# Study Problems: Antibody Binding to a Core-Binding Domain

The target is the core-binding (CB) domain-containing protein from Pirellulaceae. The binder is an antibody Fv, with heavy-chain residues marked H: and light-chain residues marked L:, each chain numbered sequentially as shown.

Target sequence: MPTSLESLVTKYLRSGNPAQRTREEYLTTLRKWSRWDGAVPLEELGRKEIREFLDWVHEDAATRQGTNPGRTANKIRSHLRAALSWA

Starting binder, the first parent sequence: VH: QVQLQQSGAELVKPGASVKLSCTPSGFTFTDHFYQWVKQRPEQGLEWIGRIFPRFNRIKYDPKFQGKATITADTSSNTAYLQLSSLTSEDTAVYYCASLLKIPDSDIRYEYWGQGTTVTVSS VL: DIEMTQSPSSLGVSVGEKVTMSCKSSQNLNDADGKLTGLAWYQQKPGQSPKLLIYWASTRASGVPDRFTGTGSGTDFTLTISSVKAEDLAVYYCQQYYTSVSTFGAGTKLELK

This is the structural model for those sequences.
């Protein structure tokens, strides 16, 4: 079974064989996570850790012209939820 | 100019505790992560831990759990490193470094303080 | 913890020479698609704080001369100085930040002959 968020999302994407654009969107989410805190063991990943990451992304998006911070954070939340639910 | 001002040198006795400070200027305190790094005389760098003050999110190297306590005070815009039960092994220069991480960018803004010398002597 | 092994521990060179030094990690530092590699290089001159040279394995920090080049991925990394200057006398450290608990290598001391 996957031991990290990164390996979990990677295995999820393989299982679904998604379109290239969808795959790239999930990988973008993982790169943002890498910039935030790096690889995280799944047993250390809880609701609080995900909320803090999403708030960080939301706050950054709010400083940018032409973005929708809520949509940005909601998309990332949906990626993490889909992969975690799949497991 | 961005700067991290660290507190002055400390001469302390074994068994005591010391609290070191790191105060940035030139940017918003809560937008940065603050890491602490130890360097014993004539030796390499050791990563102690870091804090993100916005969420009080703290990580330690297991080697320093029980020795080091990292905190931040957003009212004074200052990060702290407390060292407890001091021994001669704790004699070192302690650096504070701040890091701005950006979700959509690979650009990394990193700033280092001047270091604080702690000398533990009987 | 991820162990970082640097070699050599010290290196004697003349001004103008090309220098390479190695950093090896006990674990793969690449992200999921290999685009981000959580590795940095630092320079520390005598009596000074460390200075960031390279991050994400190969990206030069602002103000760092282009004679400094970081290469590598996975577990094997190299810092290259294409033509050493006298001002490059320092100890060079690699750091992994692939995980939230970061680690430094022991350093490579660059000495001028």
């Amino acid at each position: 079974m996957p031991t990290s968020l990164e390996s979990l999302v990677t295995k999820y994407l393989r299982s679904g064989n998604p379109a290239q654009r969808t795959r790239e969107e999930y990988l973008t989410t993982l790169r943002k996570w890498s910039r935030w805190d790096g690889a995280v063991p799944l047993e250390e990943l809880g609701r609080k850790e995900i909320r803090e990451f999403l708030d960080w992304v939301h706050e950054d998006a709010a400083t940018r012209q032409g973005t929708n911070p809520g949509r940005t954070a909601n998309k990332i939340r949906s990626h993490l939820r889909a992969a975690l639910s799949w497991a | 100019q961005v700067q991290l001002q660290q507190s002055g040198a400390e001469l302390v006795k074994p068994g005591a505790s010391v609290k070191l400070s790191c105060t940035p200027s030139g940017f918003t305190f809560t937008d940065h992560f603050y890491q602490w790094v130890k360097q014993r005389p004539e030796q390499g760098l050791e990563w102690i831990g870091r804090i993100f003050p916005r969420f009080n999110r703290i990580k330690y190297d297991p080697k320093f759990q029980g020795k080091a306590t990292i905190t931040a005070d957003t009212s004074s815009n200052t990060a702290y490193l407390q060292l407890s039960s001091l021994t001669s092994e704790d004699t070192a220069v302690y650096y504070c470094a701040s890091l701005l991480k950006i979700p959509d960018s690979d650009i990394r803004y990193e700033y280092w303080g001047q270091g604080t010398t702690v000398t533990v002597s009987s | 913890d991820i162990e970082m092994t640097q070699s050599p521990s010290s290196l004697g060179v003349s001004v103008g020479e090309k220098v390479t030094m190695s950093c090896k990690s006990s674990q793969n530092l690449n992200d999921a698609d290999g685009k981000l590699t959580g590795l940095a290089w630092y320079q520390q001159k005598p009596g000074q704080s460390p200075k960031l040279l390279i991050y994400w394995a190969s990206t030069r920090a602002s103000g760092v001369p282009d004679r400094f080049t970081g290469t590598g991925s996975g577990t094997d990394f190299t810092l290259t100085i294409s033509s050493v200057k006298a001002e490059d006398l320092a100890v060079y450290y690699c750091q992994q930040y692939y995980t939230s608990v970061s680690t430094f290598g022991a350093g490579t001391k660059l000495e001028l002959k």

All structures and binding outcomes here are computed, not measured, and would need experiments to confirm them.

1. Problem: A mutant carries two neighboring changes in CDR-H3, H:Pro103Arg and H:Asp104Ser. In the parent sequence, H:Pro103 packs against target Trp56, Val57 and Asp60, and its backbone hydrogen-bonds to target Arg35. H:Asp104 forms salt bridges with target Lys32 and Arg64, though it also sits near the like-charged Asp60. How does the mutant fare? Solution: It is predicted to bind far worse, so the parent sequence stays. The model gives neither new residue a reliable position. One likely factor is that serine has no charge to offer Lys32 and Arg64, but the two changes cannot be separated.

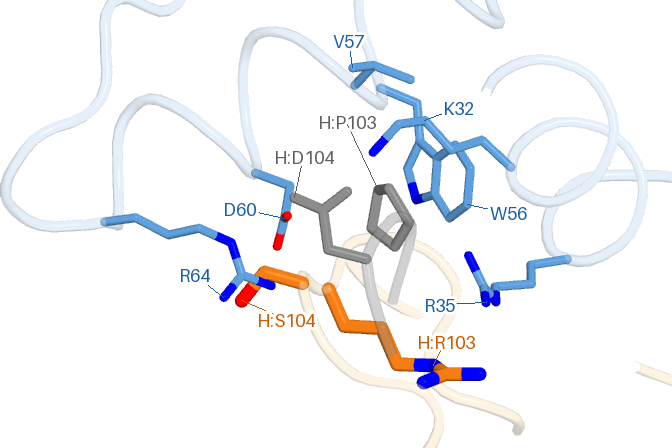
H:Pro103Arg and H:Asp104Ser laid onto the earlier design's pose, with old side chains gray, new ones orange and target residues, including Lys32, Asp60 and Arg64, blue. Only one of the repeated predictions is pictured each time, with dashes for its possible hydrogen bonds; some don't hold up in repeat predictions, and the text doesn't count them.

2. Problem: The next mutant joins H:Arg57Tyr in CDR-H2 to H:Ser105Trp in CDR-H3. H:Arg57 lies over target Trp36 and makes salt bridges with target Asp37 and Glu52; H:Ser105 offers a backbone hydrogen bond to target Arg35. Does the pair help or hurt? Solution: Predicted binding is far worse, and the parent sequence is kept. Neither new side chain settles into a trustworthy pose. Tyrosine cannot replace arginine's positive charge beside two acids, which probably matters, although the much larger tryptophan may share the blame.

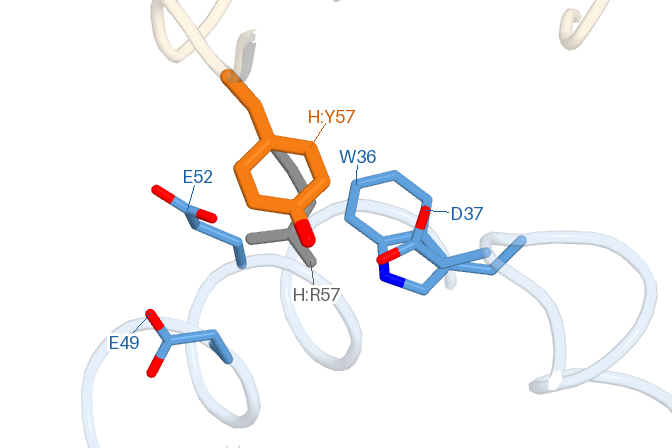
H:Arg57Tyr laid onto the earlier design's pose, with target Trp36, Asp37, Glu49 and Glu52.

3. Problem: Now H:Pro103Asp is paired with L:Asp31Ser in CDR-L1. H:Pro103 has the contacts described in Problem 1, while L:Asp31 only grazes target Arg31 and Ser34. What is the outcome? Solution: This mutant is predicted to bind worse, and neither change is carried forward. The new contacts cannot be read with confidence. An aspartate at H:103 would put a negative charge near target Asp60, a plausible source of repulsion, but the light-chain change could also contribute.

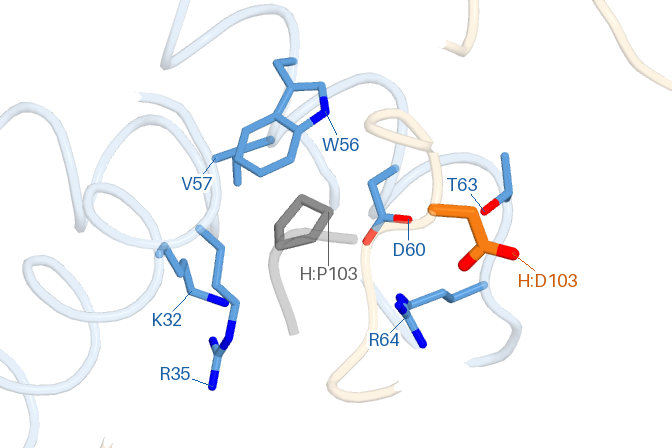
H:Pro103Asp laid onto the earlier design's pose, with target residues including Arg35, Trp56, Val57 and Asp60.

4. Problem: Consider H:Arg54Tyr in CDR-H2 together with H:Pro103Trp. H:Arg54 packs against target Glu59 and forms a salt bridge with it; H:Pro103 touches target Trp56, Val57 and Asp60. Is an aromatic residue at each position an improvement? Solution: No; the mutant is predicted to bind far worse, and the parent sequence remains. The placement of both aromatics is uncertain. Losing the positive charge opposite Glu59 is a likely cost, but its share cannot be told apart from that of the tryptophan.

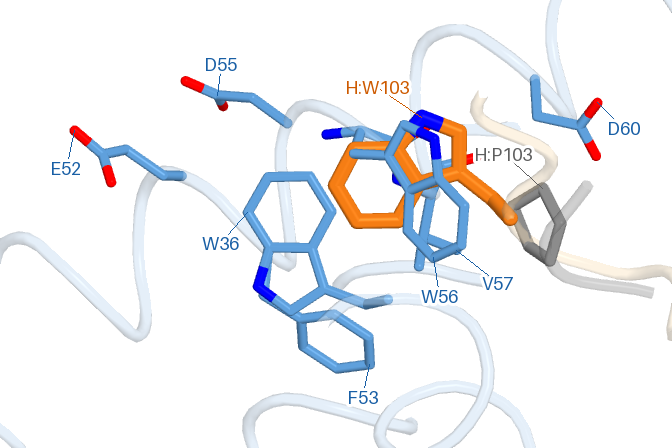
H:Pro103Trp laid onto the earlier design's pose, with target residues including Trp36, Trp56, Val57 and Asp60.

5. Problem: Here H:Pro103Ile accompanies L:Asp33Phe in CDR-L1. The proline packs as before, and L:Asp33 rests against target Leu27 while forming a salt bridge with target Arg31. What do two nonpolar replacements do? Solution: They leave the mutant predicted to bind worse, so both are dropped. No dependable new contacts emerge. Since both new side chains could in principle pack against nonpolar neighbors, the contacts do not explain the drop or show which change causes it.

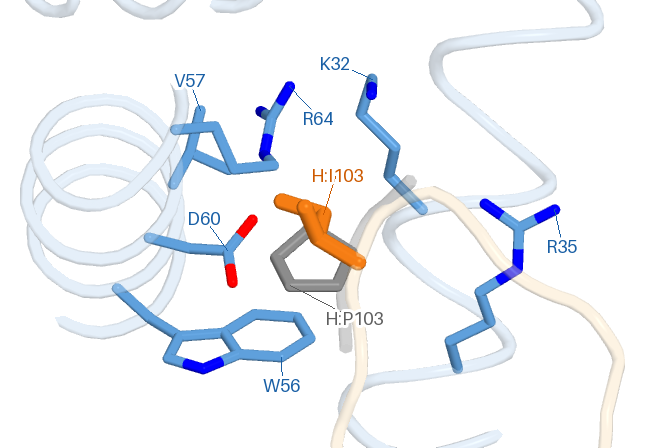
H:Pro103Ile, with target residues including Arg35, Trp56, Val57 and Asp60.

6. Problem: A mutant has H:Phe52Gln in CDR-H2 and L:Leu36Phe in CDR-L1. H:Phe52 packs against target Trp36 and Trp56, and L:Leu36 lies against target Arg31. How does it compare with the parent sequence? Solution: It is predicted to bind far worse and is set aside. The model is unsure where either new residue goes. Polar glutamine is a poor substitute for an aromatic ring between two tryptophans, which may account for much of the loss, though L:Leu36Phe is not tested alone.

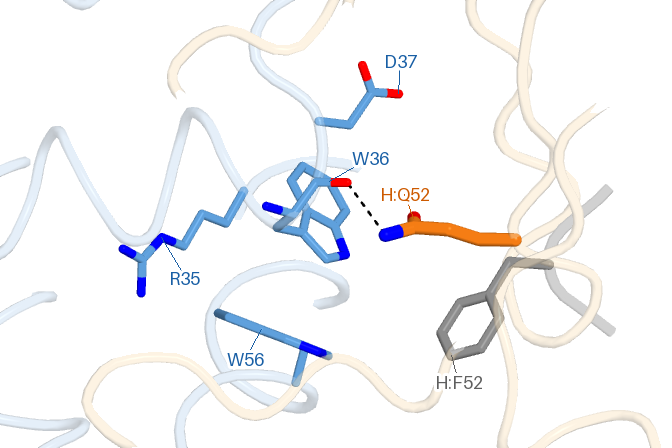
H:Phe52Gln, with target Arg35, Trp36, Asp37 and Trp56.

7. Problem: Two adjacent CDR-H3 changes come together: H:Ser105Ala and H:Asp106Phe. Both parent residues engage target Arg35, H:Ser105 through a backbone hydrogen bond and H:Asp106 through a salt bridge. What follows? Solution: Predicted binding falls far below that of the parent sequence, which is retained. Neither replacement has a clear pose. Phenylalanine has no negative charge to pair with Arg35, a probable reason, but the pair does not isolate it.

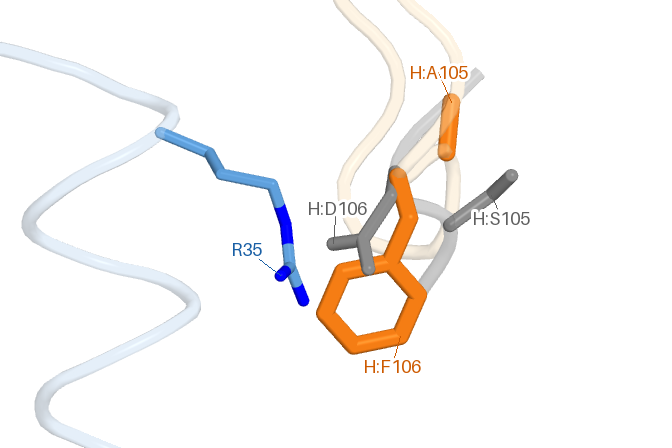
H:Ser105Ala and H:Asp106Phe, with target Arg35.

8. Problem: This time H:Pro103His stands alone. The proline still packs against target Trp56, Val57 and Asp60 and hydrogen-bonds through its backbone to target Arg35. Is histidine tolerated? Solution: It is not, by prediction: the mutant is expected to bind far worse, and proline stays. The histidine has no reliable modelled position, so contacts cannot explain the result. Proline's compact, rigid shape may simply suit this site, an inference that would also fit the other mutants changed here.

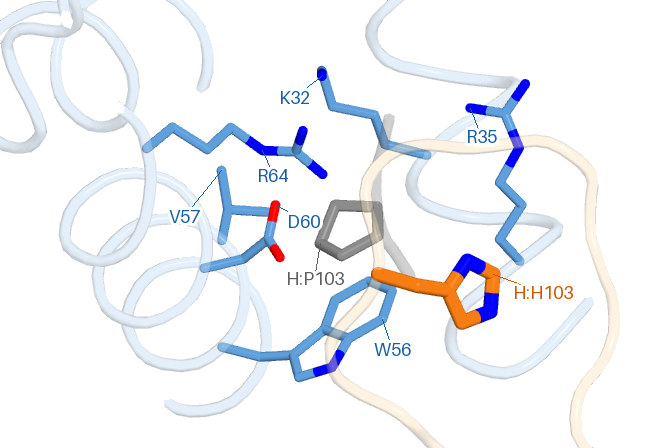
H:Pro103His laid onto the earlier design's pose, with target residues including Arg35, Trp56, Val57 and Asp60.

9. Problem: H:Phe55Tyr in CDR-H2 is combined with L:Asp33Tyr in CDR-L1. H:Phe55 packs on target Trp36, Glu52 and Asp55; L:Asp33 touches target Leu27 and pairs with target Arg31. What does the double mutant gain or lose? Solution: It is predicted to bind better and becomes the new parent sequence. H:Tyr55 keeps the old packing, adds target Trp56, and its side chain hydrogen-bonds to that residue's backbone. L:Tyr33 gives up the salt bridge but packs on target Thr10, Leu27 and Leu30. Elsewhere, H:Lys59 gains a salt bridge with target Glu44, while L:Ser100 loses its packing on target Asp37. Tyrosine's mix of ring and hydroxyl plausibly helps, but the two changes are not separated.

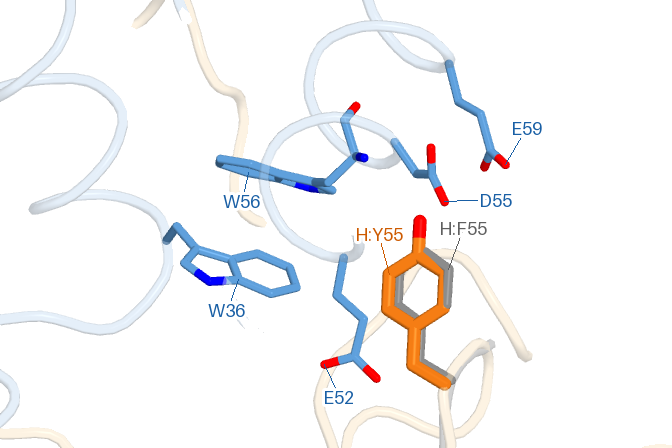
H:Phe55Tyr, with target Trp36, Glu52, Asp55, Trp56 and Glu59.

10. Problem: Starting from that new parent sequence, a mutant adds H:Ile102Arg in CDR-H3 and L:Asp31Trp in CDR-L1. H:Ile102 makes only slight contact with target Arg35, Trp56 and Asp60, and L:Asp31 sits near target Glu6, which shares its negative charge. Does this go up or down? Solution: Up: the mutant is predicted to bind better, and both changes are carried forward. H:Arg102 forms a salt bridge with target Asp60 and a hydrogen bond with Thr63. L:Trp31 packs on target Glu6, Trp33, Ser34, Gly38 and Ala39. H:Lys59 loses its salt bridge with target Glu44, and H:Lys101 its packing on Trp36. Replacing weak or like-charged contacts with complementary ones is a reasonable explanation for the pair.

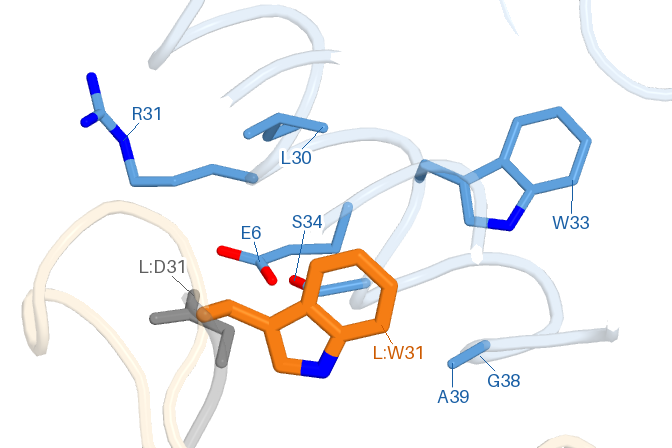
L:Asp31Trp, with target residues including Glu6, Trp33, Ser34, Gly38 and Ala39.

11. Problem: A single change, L:Thr99Gly, falls in CDR-L3, where the threonine lightly touches target Gly38 and Ala39. What happens when its side chain is removed? Solution: The mutant is predicted to bind better and becomes the parent sequence. The glycine's own contacts are just as slight as before. L:Tyr33 gains packing on target Leu30, while L:Leu36 loses its packing on Arg31. These small shifts do not clearly explain the gain; less bulk near the target may help.

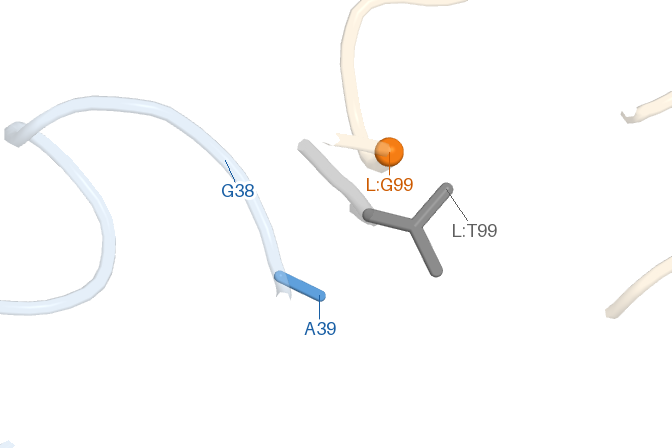
L:Thr99Gly, with target Gly38 and Ala39.

12. Problem: H:Tyr55Asp now alters CDR-H2 alone. H:Tyr55 packs on target Trp36, Glu52, Asp55, Trp56 and Glu59, and its side chain hydrogen-bonds to Glu59 and the backbone of Trp56. Can aspartate stand in? Solution: The mutant is predicted to bind far worse, so tyrosine remains. Aspartate's pose is unclear. It has no aromatic ring and brings a negative charge close to three target acids, a likely mismatch.

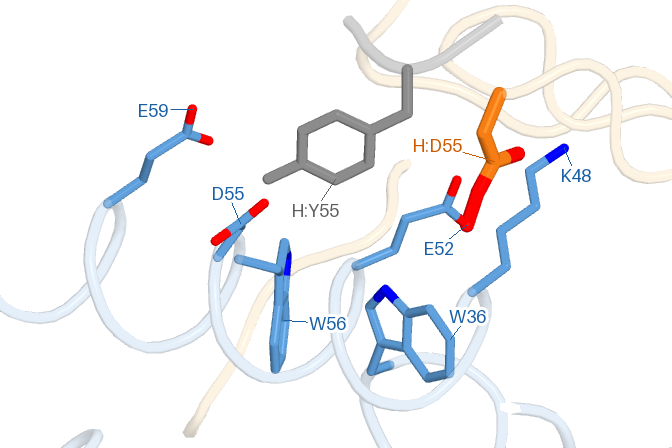
H:Tyr55Asp, with target residues including Trp36, Glu52, Asp55, Trp56 and Glu59.

13. Problem: In CDR-H1, H:Phe33Arg replaces a ring that packs on target Trp36 and Asp37. Does the added charge pay off? Solution: Predicted binding is about the same, and the change is not kept. H:Arg33 forms a salt bridge with target Asp37, and its side chain hydrogen-bonds to the backbone of Trp36; H:Lys101 also gains a hydrogen bond to the backbone of target Arg35. These polar contacts may roughly offset the lost aromatic packing.

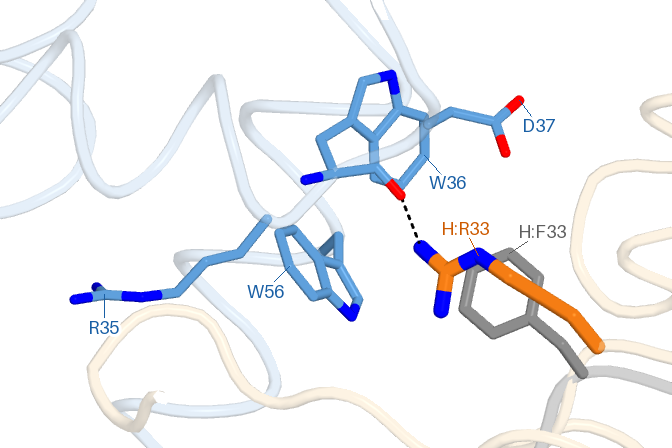
H:Phe33Arg, with target Arg35, Trp36, Asp37 and Trp56.

14. Problem: L:Ala32Val slightly enlarges a CDR-L1 residue that packs on target Glu6 and hydrogen-bonds to it through its backbone. What is the effect? Solution: The mutant is predicted to match the parent sequence closely, and alanine stays. Valine still packs on Glu6, but the backbone hydrogen bond disappears, as does the one from H:Ser105 to target Arg35. Why these losses cost so little is not evident from the contacts.

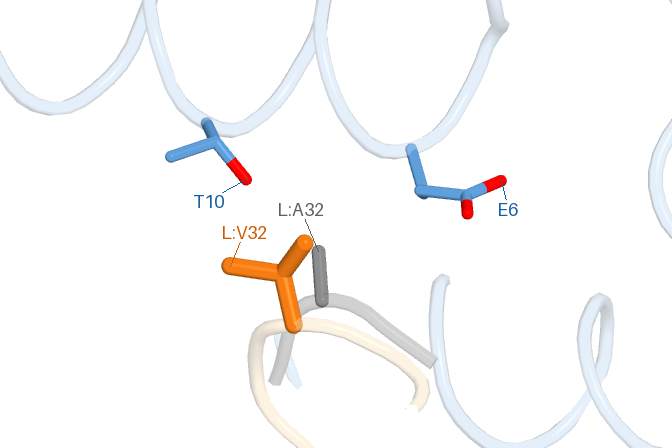
L:Ala32Val, with target Glu6 and Thr10.

15. Problem: Finally, H:Phe33Leu is joined by H:Arg50Tyr in CDR-H2. H:Phe33 packs on target Trp36 and Asp37, and H:Arg50 forms a salt bridge with Asp37. How does the mutant perform? Solution: It is predicted to bind far worse, and neither change is kept. H:Leu33 holds no lasting target contact, and H:Tyr50 has only a hydrogen bond to Asp37. H:Tyr55 loses its packing on target Asp55 and its bond to the Trp56 backbone, and H:Arg57 loses a salt bridge with Glu49. Small gains by L:Leu36 on Arg31 and L:Ser100 on Asp37 do not compensate. Weaker charge pairing at Asp37 probably contributes, but the two changes are inseparable.

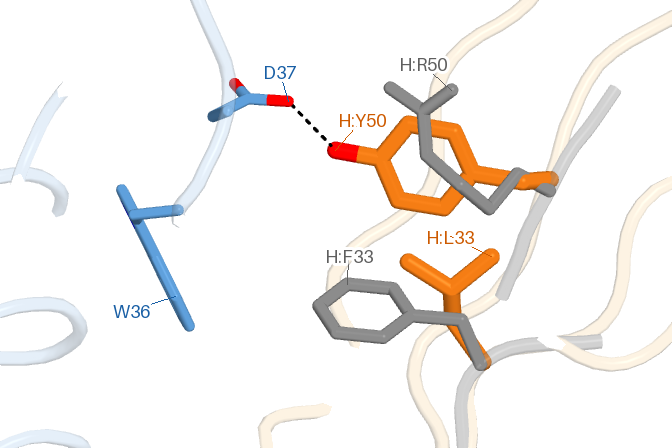
H:Phe33Leu and H:Arg50Tyr, with target Trp36 and Asp37.

The best design is therefore the parent sequence from Problem 11, carrying H:Phe55Tyr, H:Ile102Arg, L:Asp31Trp, L:Asp33Tyr and L:Thr99Gly. It is predicted to bind far better than the starting binder.

Final binder: VH: QVQLQQSGAELVKPGASVKLSCTPSGFTFTDHFYQWVKQRPEQGLEWIGRIFPRYNRIKYDPKFQGKATITADTSSNTAYLQLSSLTSEDTAVYYCASLLKRPDSDIRYEYWGQGTTVTVSS VL: DIEMTQSPSSLGVSVGEKVTMSCKSSQNLNWAYGKLTGLAWYQQKPGQSPKLLIYWASTRASGVPDRFTGTGSGTDFTLTISSVKAEDLAVYYCQQYYGSVSTFGAGTKLELK

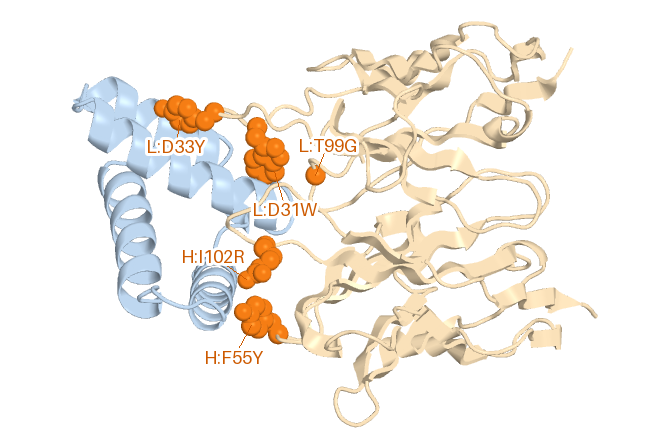
The whole final complex, with the target pale blue, the binder pale orange and the side chains that differ from the start as orange spheres.

What does this target want from a binder? The predictions favor aromatic residues around target Trp36 and Trp56: phenylalanine at H:52 and tyrosine at H:55, where aspartate alone is strongly disfavored. At H:33, phenylalanine and arginine look equivalent. Positive residues at H:50, H:54, H:57 and H:102 suit the target's acids, while negative residues at H:104 and H:106 suit its Lys32, Arg31, Arg35 and Arg64. Most of the evidence for these charges comes from paired changes, so it is suggestive only. Proline at H:103 is the firmest lesson in CDR-H3: histidine alone is predicted to be far worse, and every pair that replaces the proline also does worse. On the light chain, the predictions favor tryptophan at L:31 and tyrosine at L:33, each seen only alongside a heavy-chain change, and glycine at L:99, which is supported on its own. Best avoided are like charges facing the target and the loss of aromatic rings beside its tryptophans.